Editing a nanobody against a folate pathway enzyme

The target is 2-amino-4-hydroxy-6-hydroxymethyldihydropteridine pyrophosphokinase from Idiomarina, an enzyme of bacterial folate synthesis. The site is a largely helical surface where alanine, leucine and isoleucine lie among polar and charged residues. The binder is a 113-residue nanobody, whose binding loops are called CDR1, CDR2 and CDR3.

Target sequence: MKKYLCSLGSNIEPQRNFPQAQAALKALSGDISFSRNIPTSPVNMNTDRNFLNALFIIQTPMTANELKSEFNKIEEALGRDRSDPKRSLKDRTIDIDILGRVEDKPQVPGYLSSLLTDLGLAS

Starting nanobody: DVQLVESGGGLVQPGGSLRLSCAASESISPRNILAWYRQGPGEQRELVAVIFTEGFTRYADSVKGRFTISRDNAKNMVYLLMSNLRPEDTAVYYCNRFLGGPWGQGTQVTVSS

The predicted pose of the binder on its target:
Amino acid sequence: MKKYLCSLGSNIEPQRNFPQAQAALKALSGDISFSRNIPTSPVNMNTDRNFLNALFIIQTPMTANELKSEFNKIEEALGRDRSDPKRSLKDRTIDIDILGRVEDKPQVPGYLSSLLTDLGLAS
Amino acid sequence: DVQLVESGGGLVQPGGSLRLSCAASESISPRNILAWYRQGPGEQRELVAVIFTEGFTRYADSVKGRFTISRDNAKNMVYLLMSNLRPEDTAVYYCNRFLGGPWGQGTQVTVSS
Repeated sequence: MKKYLCSLGSNIEPQRNFPQAQAALKALSGDISFSRNIPTSPVNMNTDRNFLNALFIIQTPMTANELKSEFNKIEEALGRDRSDPKRSLKDRTIDIDILGRVEDKPQVPGYLSSLLTDLGLAS
Repeated sequence: DVQLVESGGGLVQPGGSLRLSCAASESISPRNILAWYRQGPGEQRELVAVIFTEGFTRYADSVKGRFTISRDNAKNMVYLLMSNLRPEDTAVYYCNRFLGGPWGQGTQVTVSS
């Protein structure tokens, strides 16, 4: 079993899509722990749109490549029905990233570093 | 483990309709995420449709607007309503938990004139 530190983010309708992504991740592995969710705002903008982000630890026998493939399936499933002719090429309902193996103490983006304590990783 | 058994496949003409059924061996929680997949000859299995918690649905681009996934939790059933079928929809169709396994035998759909 391998432990991976990962991030989950949502740019589009996060109050709806973020819980669905968490449900899909729990279906992928029964051994998963999430931090709290935090809102972030686009830099230099005062807008009503909020981005939700969380960290999570997933324990799985999968290699990083296999796990990334499963994460891509989740992202694709949640993002495929949101097309319109003007959709941004970079817009995704959900972003799921592998930051690294927990034992390797991977770098965490600064705006997410406060979430490490929720997972018992900052000492 | 819930066993899922697919049925309802068959031979159908282009433009036709078909409803696939997936029967579960025991109760399916509303929190289960369920999906239909398909595998054409010599192809990898691909996701076709997903039904999430609370009935939220997603579809592959190739079937959007033509296929509808639904569930009846009281009957332990998942359905795939397929309309305006095309020859490229020919495949074995599988029902499973989203990203789950193991796979059932599937049900063959053949779209041919």

Numbering runs sequentially along each chain and follows no antibody scheme. The site centres on two target stretches, Arg16 to Leu28 and Glu70 to Asp81. All structures and binding effects here are model predictions, and experiments might show something different. Each step edits the best design so far, initially the starting nanobody, and is compared with it.

Step 1. The nanobody receives Thr53→Ala and Arg58→Gln in CDR2, and Phe98→Ser in CDR3. Thr53 hydrogen-bonds to target Gln20, and Phe98 rests on target Ala24, Ile74 and Ala77. Arg58 lies against target Ala77, Leu78 and Asp81, hydrogen-bonds to the Leu78 backbone, and sits near the like-charged target Arg16. Predicted binding is greatly reduced, and the edits are dropped. No reliable pose emerges, perhaps because polar and nonpolar contacts are stripped away together.

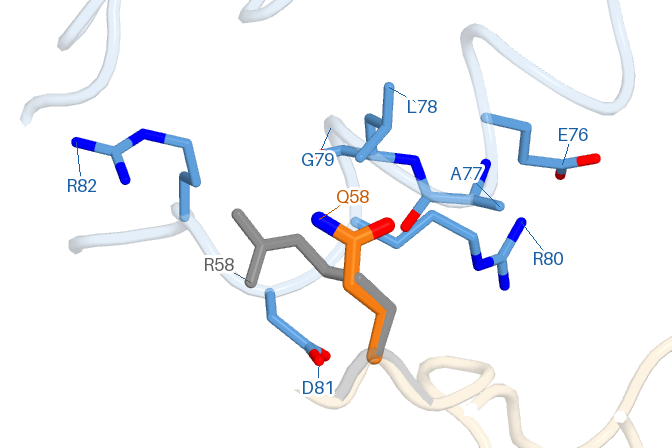
Arg58→Gln laid onto the earlier pose near target Glu76 to Arg82, with the old side chain gray, the new one orange and target residues blue. Throughout, dashed lines are the polar contacts of just the one model drawn; a bond that most other predictions lack is treated as absent in the text.

Step 2. Glu54→Asp shortens an acidic CDR2 side chain that has no steady contact with the target. The result is a large reduction in predicted binding, so Glu54 stays. The complex cannot be modelled with confidence, and the contacts do not explain why.

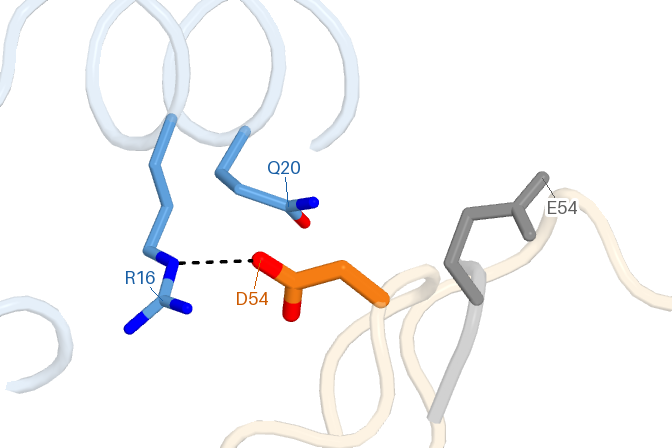
Glu54→Asp with target Arg16 and Gln20.

Step 3. Ile33→Met, Arg58→Trp and Phe98→Tyr come together. Ile33, in CDR1, covers target Ala23 and Ala24, while Arg58 and Phe98 meet at target Ala77. Predicted binding is sharply reduced, and none is kept. The pose is uncertain. Longer or bulkier side chains may crowd this surface, but no single edit can be blamed.

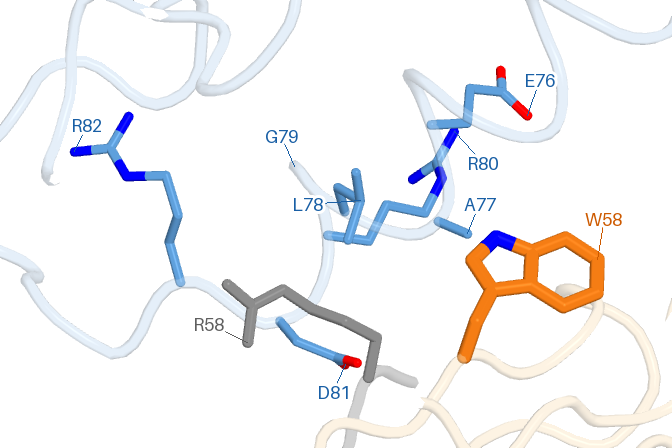
Arg58→Trp beside target Glu76 to Arg82.

Step 4. Leu99→Gln changes a CDR3 residue that sits against target Leu28, Lys73 and Ile74. This greatly reduces predicted binding and is discarded. No dependable pose results. Glutamine is close to leucine in size, so the likely problem is placing a polar amide on a hydrocarbon patch.

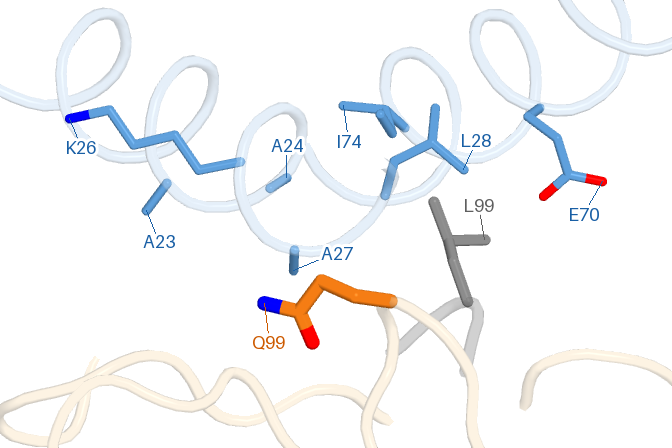
Leu99→Gln laid onto the earlier pose, near target Ala27, Leu28, Glu70 and Ile74.

Step 5. Arg58→Ser shortens the side chain that reaches target Ala77, Leu78 and Asp81. Predicted binding is much reduced, and arginine remains. The model finds no convincing pose. Serine removes the possible repulsion from target Arg16, but probably gives up more in reach and hydrogen bonding.

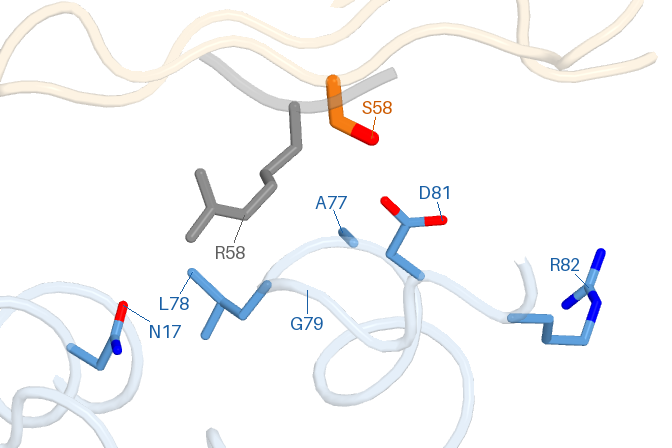
Arg58→Ser with target Asn17, Ala77, Leu78 and Asp81.

Step 6. Each loop takes an edit: Ile28→Leu in CDR1, Gly55→Asp in CDR2 and Gly101→Ser in CDR3. None of the old residues touches the target steadily. Predicted binding is improved, and all three edits carry forward. The nanobody's Asp55 makes a backbone hydrogen bond to target Arg16, its Leu28 and Ser101 form no lasting contacts, and its Arg58 leaves target Asp81. The new bond or a change in loop shape may help, though the edits' effects cannot be separated.

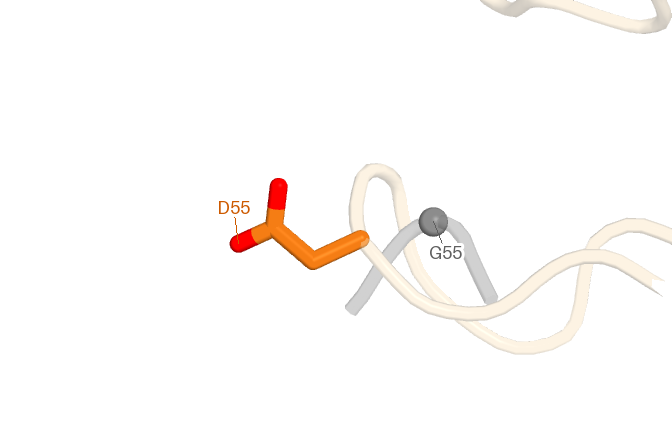
Gly55→Asp, with no target residue close enough to be drawn.

Step 7. The edits are Val50→Lys, Phe52→Gly and Leu99→Ile. In CDR2, Val50 grazes target Ala77 and Phe52 lies on target Gln20 and Leu78, while Leu99 contacts target Lys73 and Ile74. A steep reduction in predicted binding follows, and the set is dropped. There is no trustworthy pose. Losing a ring and adding a charge near nonpolar surface are both plausible causes.

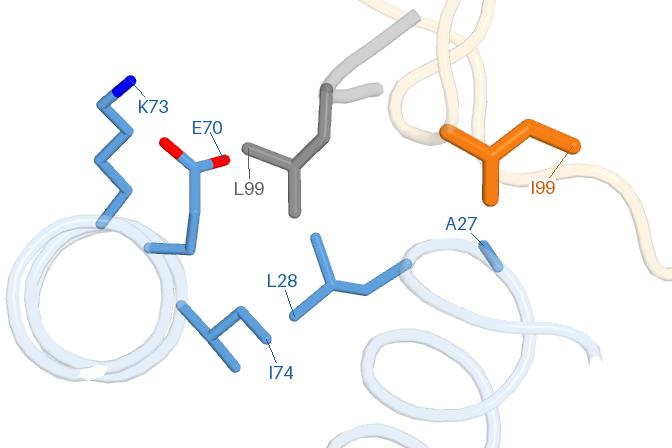
Leu99→Ile laid onto the earlier pose, among target Ala27, Leu28, Glu70, Lys73 and Ile74.

Step 8. Thr53→Ile replaces a residue that by now only brushes target Gln20. Predicted binding improves, making this the best design so far. Ile53 forms a backbone hydrogen bond to target Gln20 and packs against target Ala23, although the nanobody's Phe56 loses contact with target Leu78. Isoleucine keeps threonine's branched shape but trades the hydroxyl for hydrocarbon, which probably suits the alanine. A bond made through the backbone needs no polar side chain.

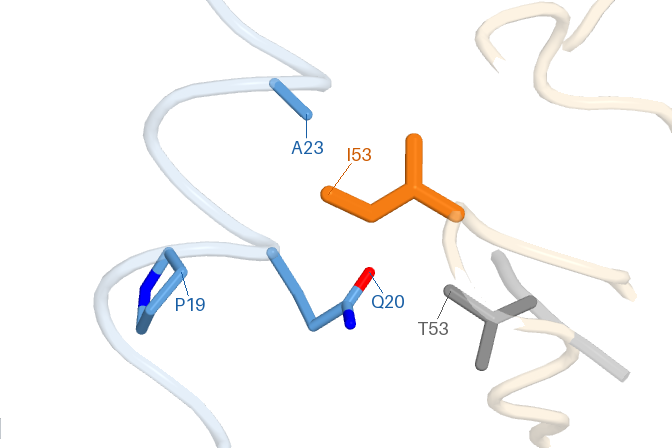
Thr53→Ile with target Pro19, Gln20 and Ala23.

Step 9. Glu54→Asp, Thr57→Ile and Leu99→Phe are combined. Glu54 and Thr57, both in CDR2, lack steady target contacts, and Leu99 rests on target Lys73 and Ile74. With these edits predicted binding is improved, and all are kept. Asp54 and Ile57 still make no steady contact, but Phe99 spreads across target Ala27, Leu28, Glu70, Lys73 and Ile74. Wider coverage by the ring is a plausible reason, though this edit is not tested alone. Asp54, so costly in step 2, is tolerated here, so an edit's effect can depend on the rest of the design.

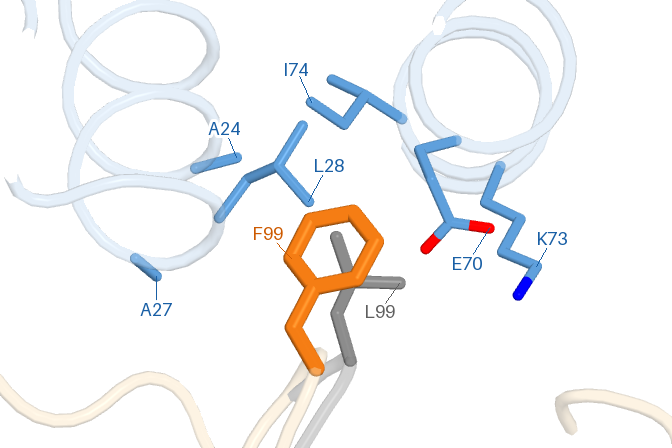
Leu99→Phe among target Ala24, Ala27, Leu28, Glu70, Lys73 and Ile74.

Step 10. Next come Phe52→Leu, Ile53→Asp and Tyr59→Phe. Phe52 spans target Gln20, Ala77 and Leu78, Ile53 meets target Gln20 and Ala23, and Tyr59 has no regular partner. Predicted binding is greatly reduced, leaving the best design so far in place. No clear pose is found. Leucine may cover too little, and aspartate would put a charge against target Ala23.

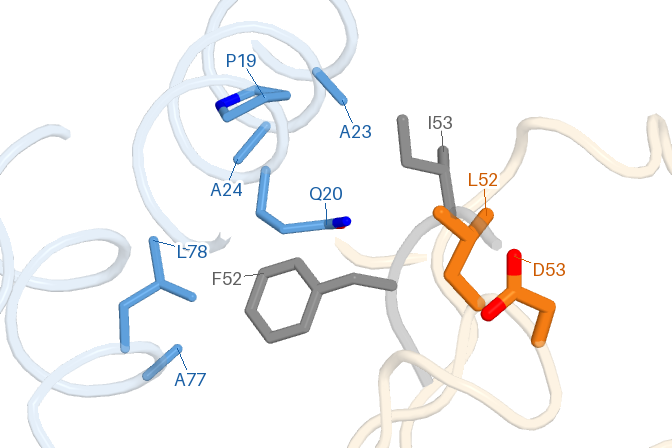
Phe52→Leu and Ile53→Asp laid onto the earlier pose, near target Gln20, Ala23, Ala77 and Leu78.

Step 11. Arg58→Phe alters a residue that now only skims target Asn17, Ala77 and Leu78. The edit reduces predicted binding by a wide margin and is not kept. Phe58 does settle against target Glu76 and Ala77, so new contacts need not mean a gain. Arginine's faint contacts do not explain the loss, though its long, charged side chain may suit this polar edge of the site.

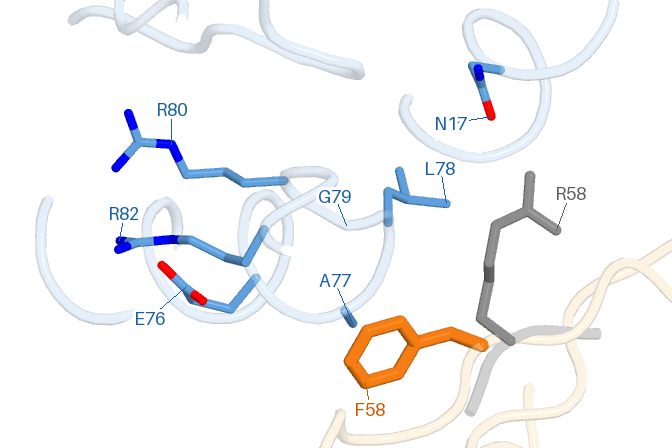
Arg58→Phe with target Asn17, Glu76, Ala77 and Leu78.

Step 12. This variant carries Phe52→Tyr, Tyr59→Arg and Phe99→Gly. Phe52 lies on target Gln20, Ala77 and Leu78, Phe99 covers the patch around target Leu28 and Ile74, and Tyr59 makes no steady contact. Predicted binding is heavily reduced, and the variant is set aside. Its pose is unreliable. Glycine would leave that patch bare, but the other edits may also contribute.

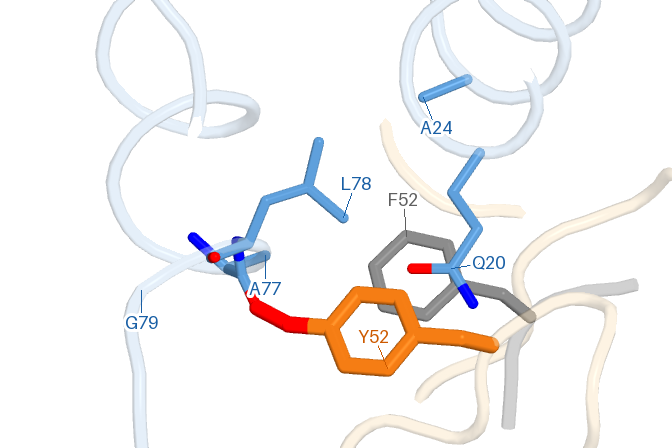
Phe52→Tyr with target Gln20, Ala24, Ala77 and Leu78.

Step 13. Ile33→Pro, Tyr59→Leu and Phe99→Tyr are made together. Ile33 sits on target Ala23 and Ala24, Tyr59 has no consistent contact, and Phe99 reaches from target Ala27 to Ile74. The outcome is much reduced predicted binding, and nothing carries forward. The model offers no firm pose. Proline could distort CDR1, or tyrosine's hydroxyl could fit poorly on the nonpolar patch.

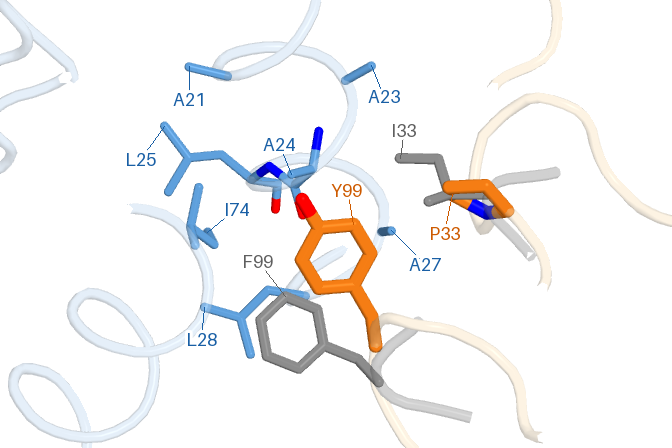
Phe99→Tyr and Ile33→Pro laid onto the earlier pose, near target Ala23, Ala24, Leu28 and Ile74.

Step 14. Phe52→Tyr, on its own, adds a hydroxyl to the ring lying on target Gln20, Ala77 and Leu78. Predicted binding is greatly reduced, so phenylalanine stays. No credible pose remains. The hydroxyl may lack room or a hydrogen-bonding partner, and this edit alone could account for step 12.

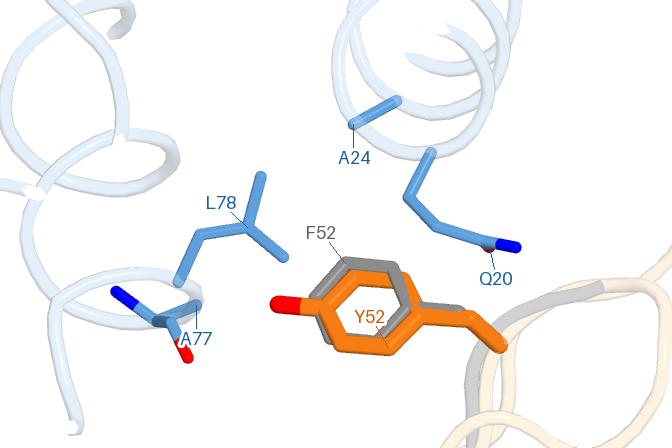
Phe52→Tyr laid onto the earlier pose, among target Gln20, Ala24, Ala77 and Leu78.

Step 15. Phe98→Leu replaces the ring that touches target Ala24, Ile74 and Ala77. Predicted binding is reduced, and the edit is dropped. Leu98 contacts target Lys73 and Ala77 but no longer Ala24 or Ile74. Elsewhere, the nanobody's Val50 gains target Ala77, while its Ile33 loses target Ala23 and its Phe52 loses target Gln20. Leucine seems too small to bridge the two helices, so hydrophobicity alone is probably not enough.

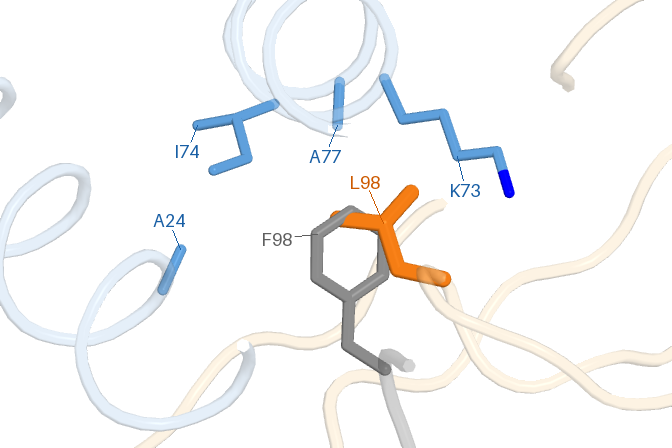
Phe98→Leu with target Ala24, Lys73, Ile74 and Ala77.

Step 16. Ile33→Leu joins Phe98→Ile and Phe99→Tyr. Ile33 and Phe98 share target Ala24, and Phe98 and Phe99 share target Ile74. Predicted binding is strongly reduced, and the edits are discarded. The pose is again uncertain. Reshaping these neighbouring contacts at once may spoil their joint fit, with each edit's share unknown.

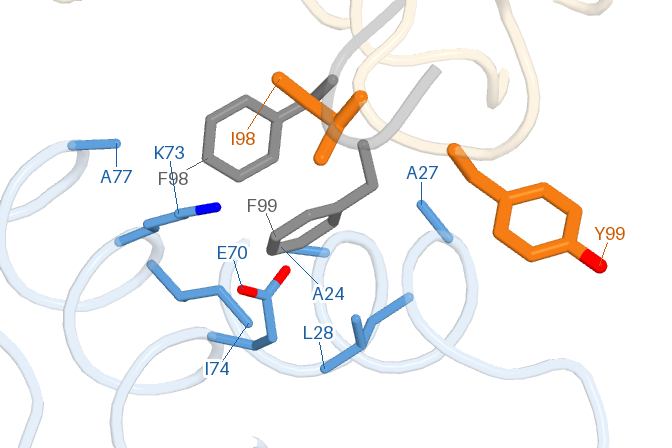
Phe99→Tyr and Phe98→Ile laid onto the earlier pose, near target Ala24, Leu28, Ile74 and Ala77.

The best design overall comes from step 9. It carries Ile28→Leu, Thr53→Ile, Glu54→Asp, Gly55→Asp, Thr57→Ile, Leu99→Phe and Gly101→Ser. Its predicted binding is greatly improved over the start, and its interface is modelled with confidence.

Final nanobody: DVQLVESGGGLVQPGGSLRLSCAASESLSPRNILAWYRQGPGEQRELVAVIFIDDFIRYADSVKGRFTISRDNAKNMVYLLMSNLRPEDTAVYYCNRFFGSPWGQGTQVTVSS

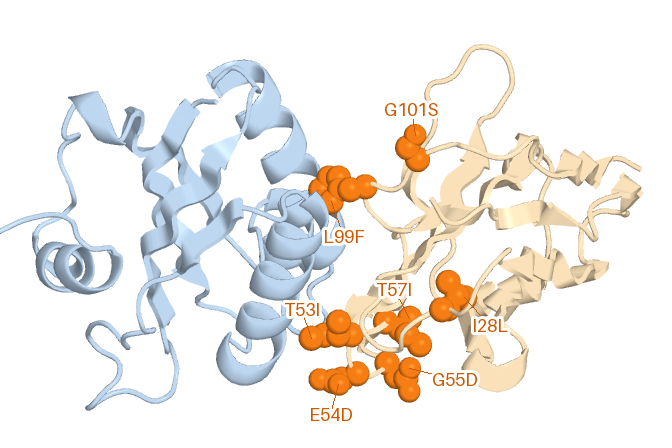
The whole final complex, with the target pale blue, the nanobody pale orange and side chains that differ from the start as orange spheres.

Against this target, the predictions favor broad nonpolar coverage of the two helices. They favor phenylalanine at nanobody position 52, over target Gln20, Ala77 and Leu78; at 98, bridging target Ala24 to Ile74 and Ala77; and at 99, on the patch around target Leu28 and Ile74. Isoleucine suits position 53, where the side chain meets target Ala23 and the backbone bonds to target Gln20.

The nanobody's Ile33 on target Ala23 and Ala24, framework Leu47 on target Ala77, and Phe56 on target Arg16, Gln20 and Leu78 complete the interface, though none is tested alone. The predictions also favor keeping the nanobody's Arg58 despite its faint final contacts. They argue against serine or phenylalanine there, an added hydroxyl at 52, a smaller aliphatic side chain at 98 and a polar amide at 99.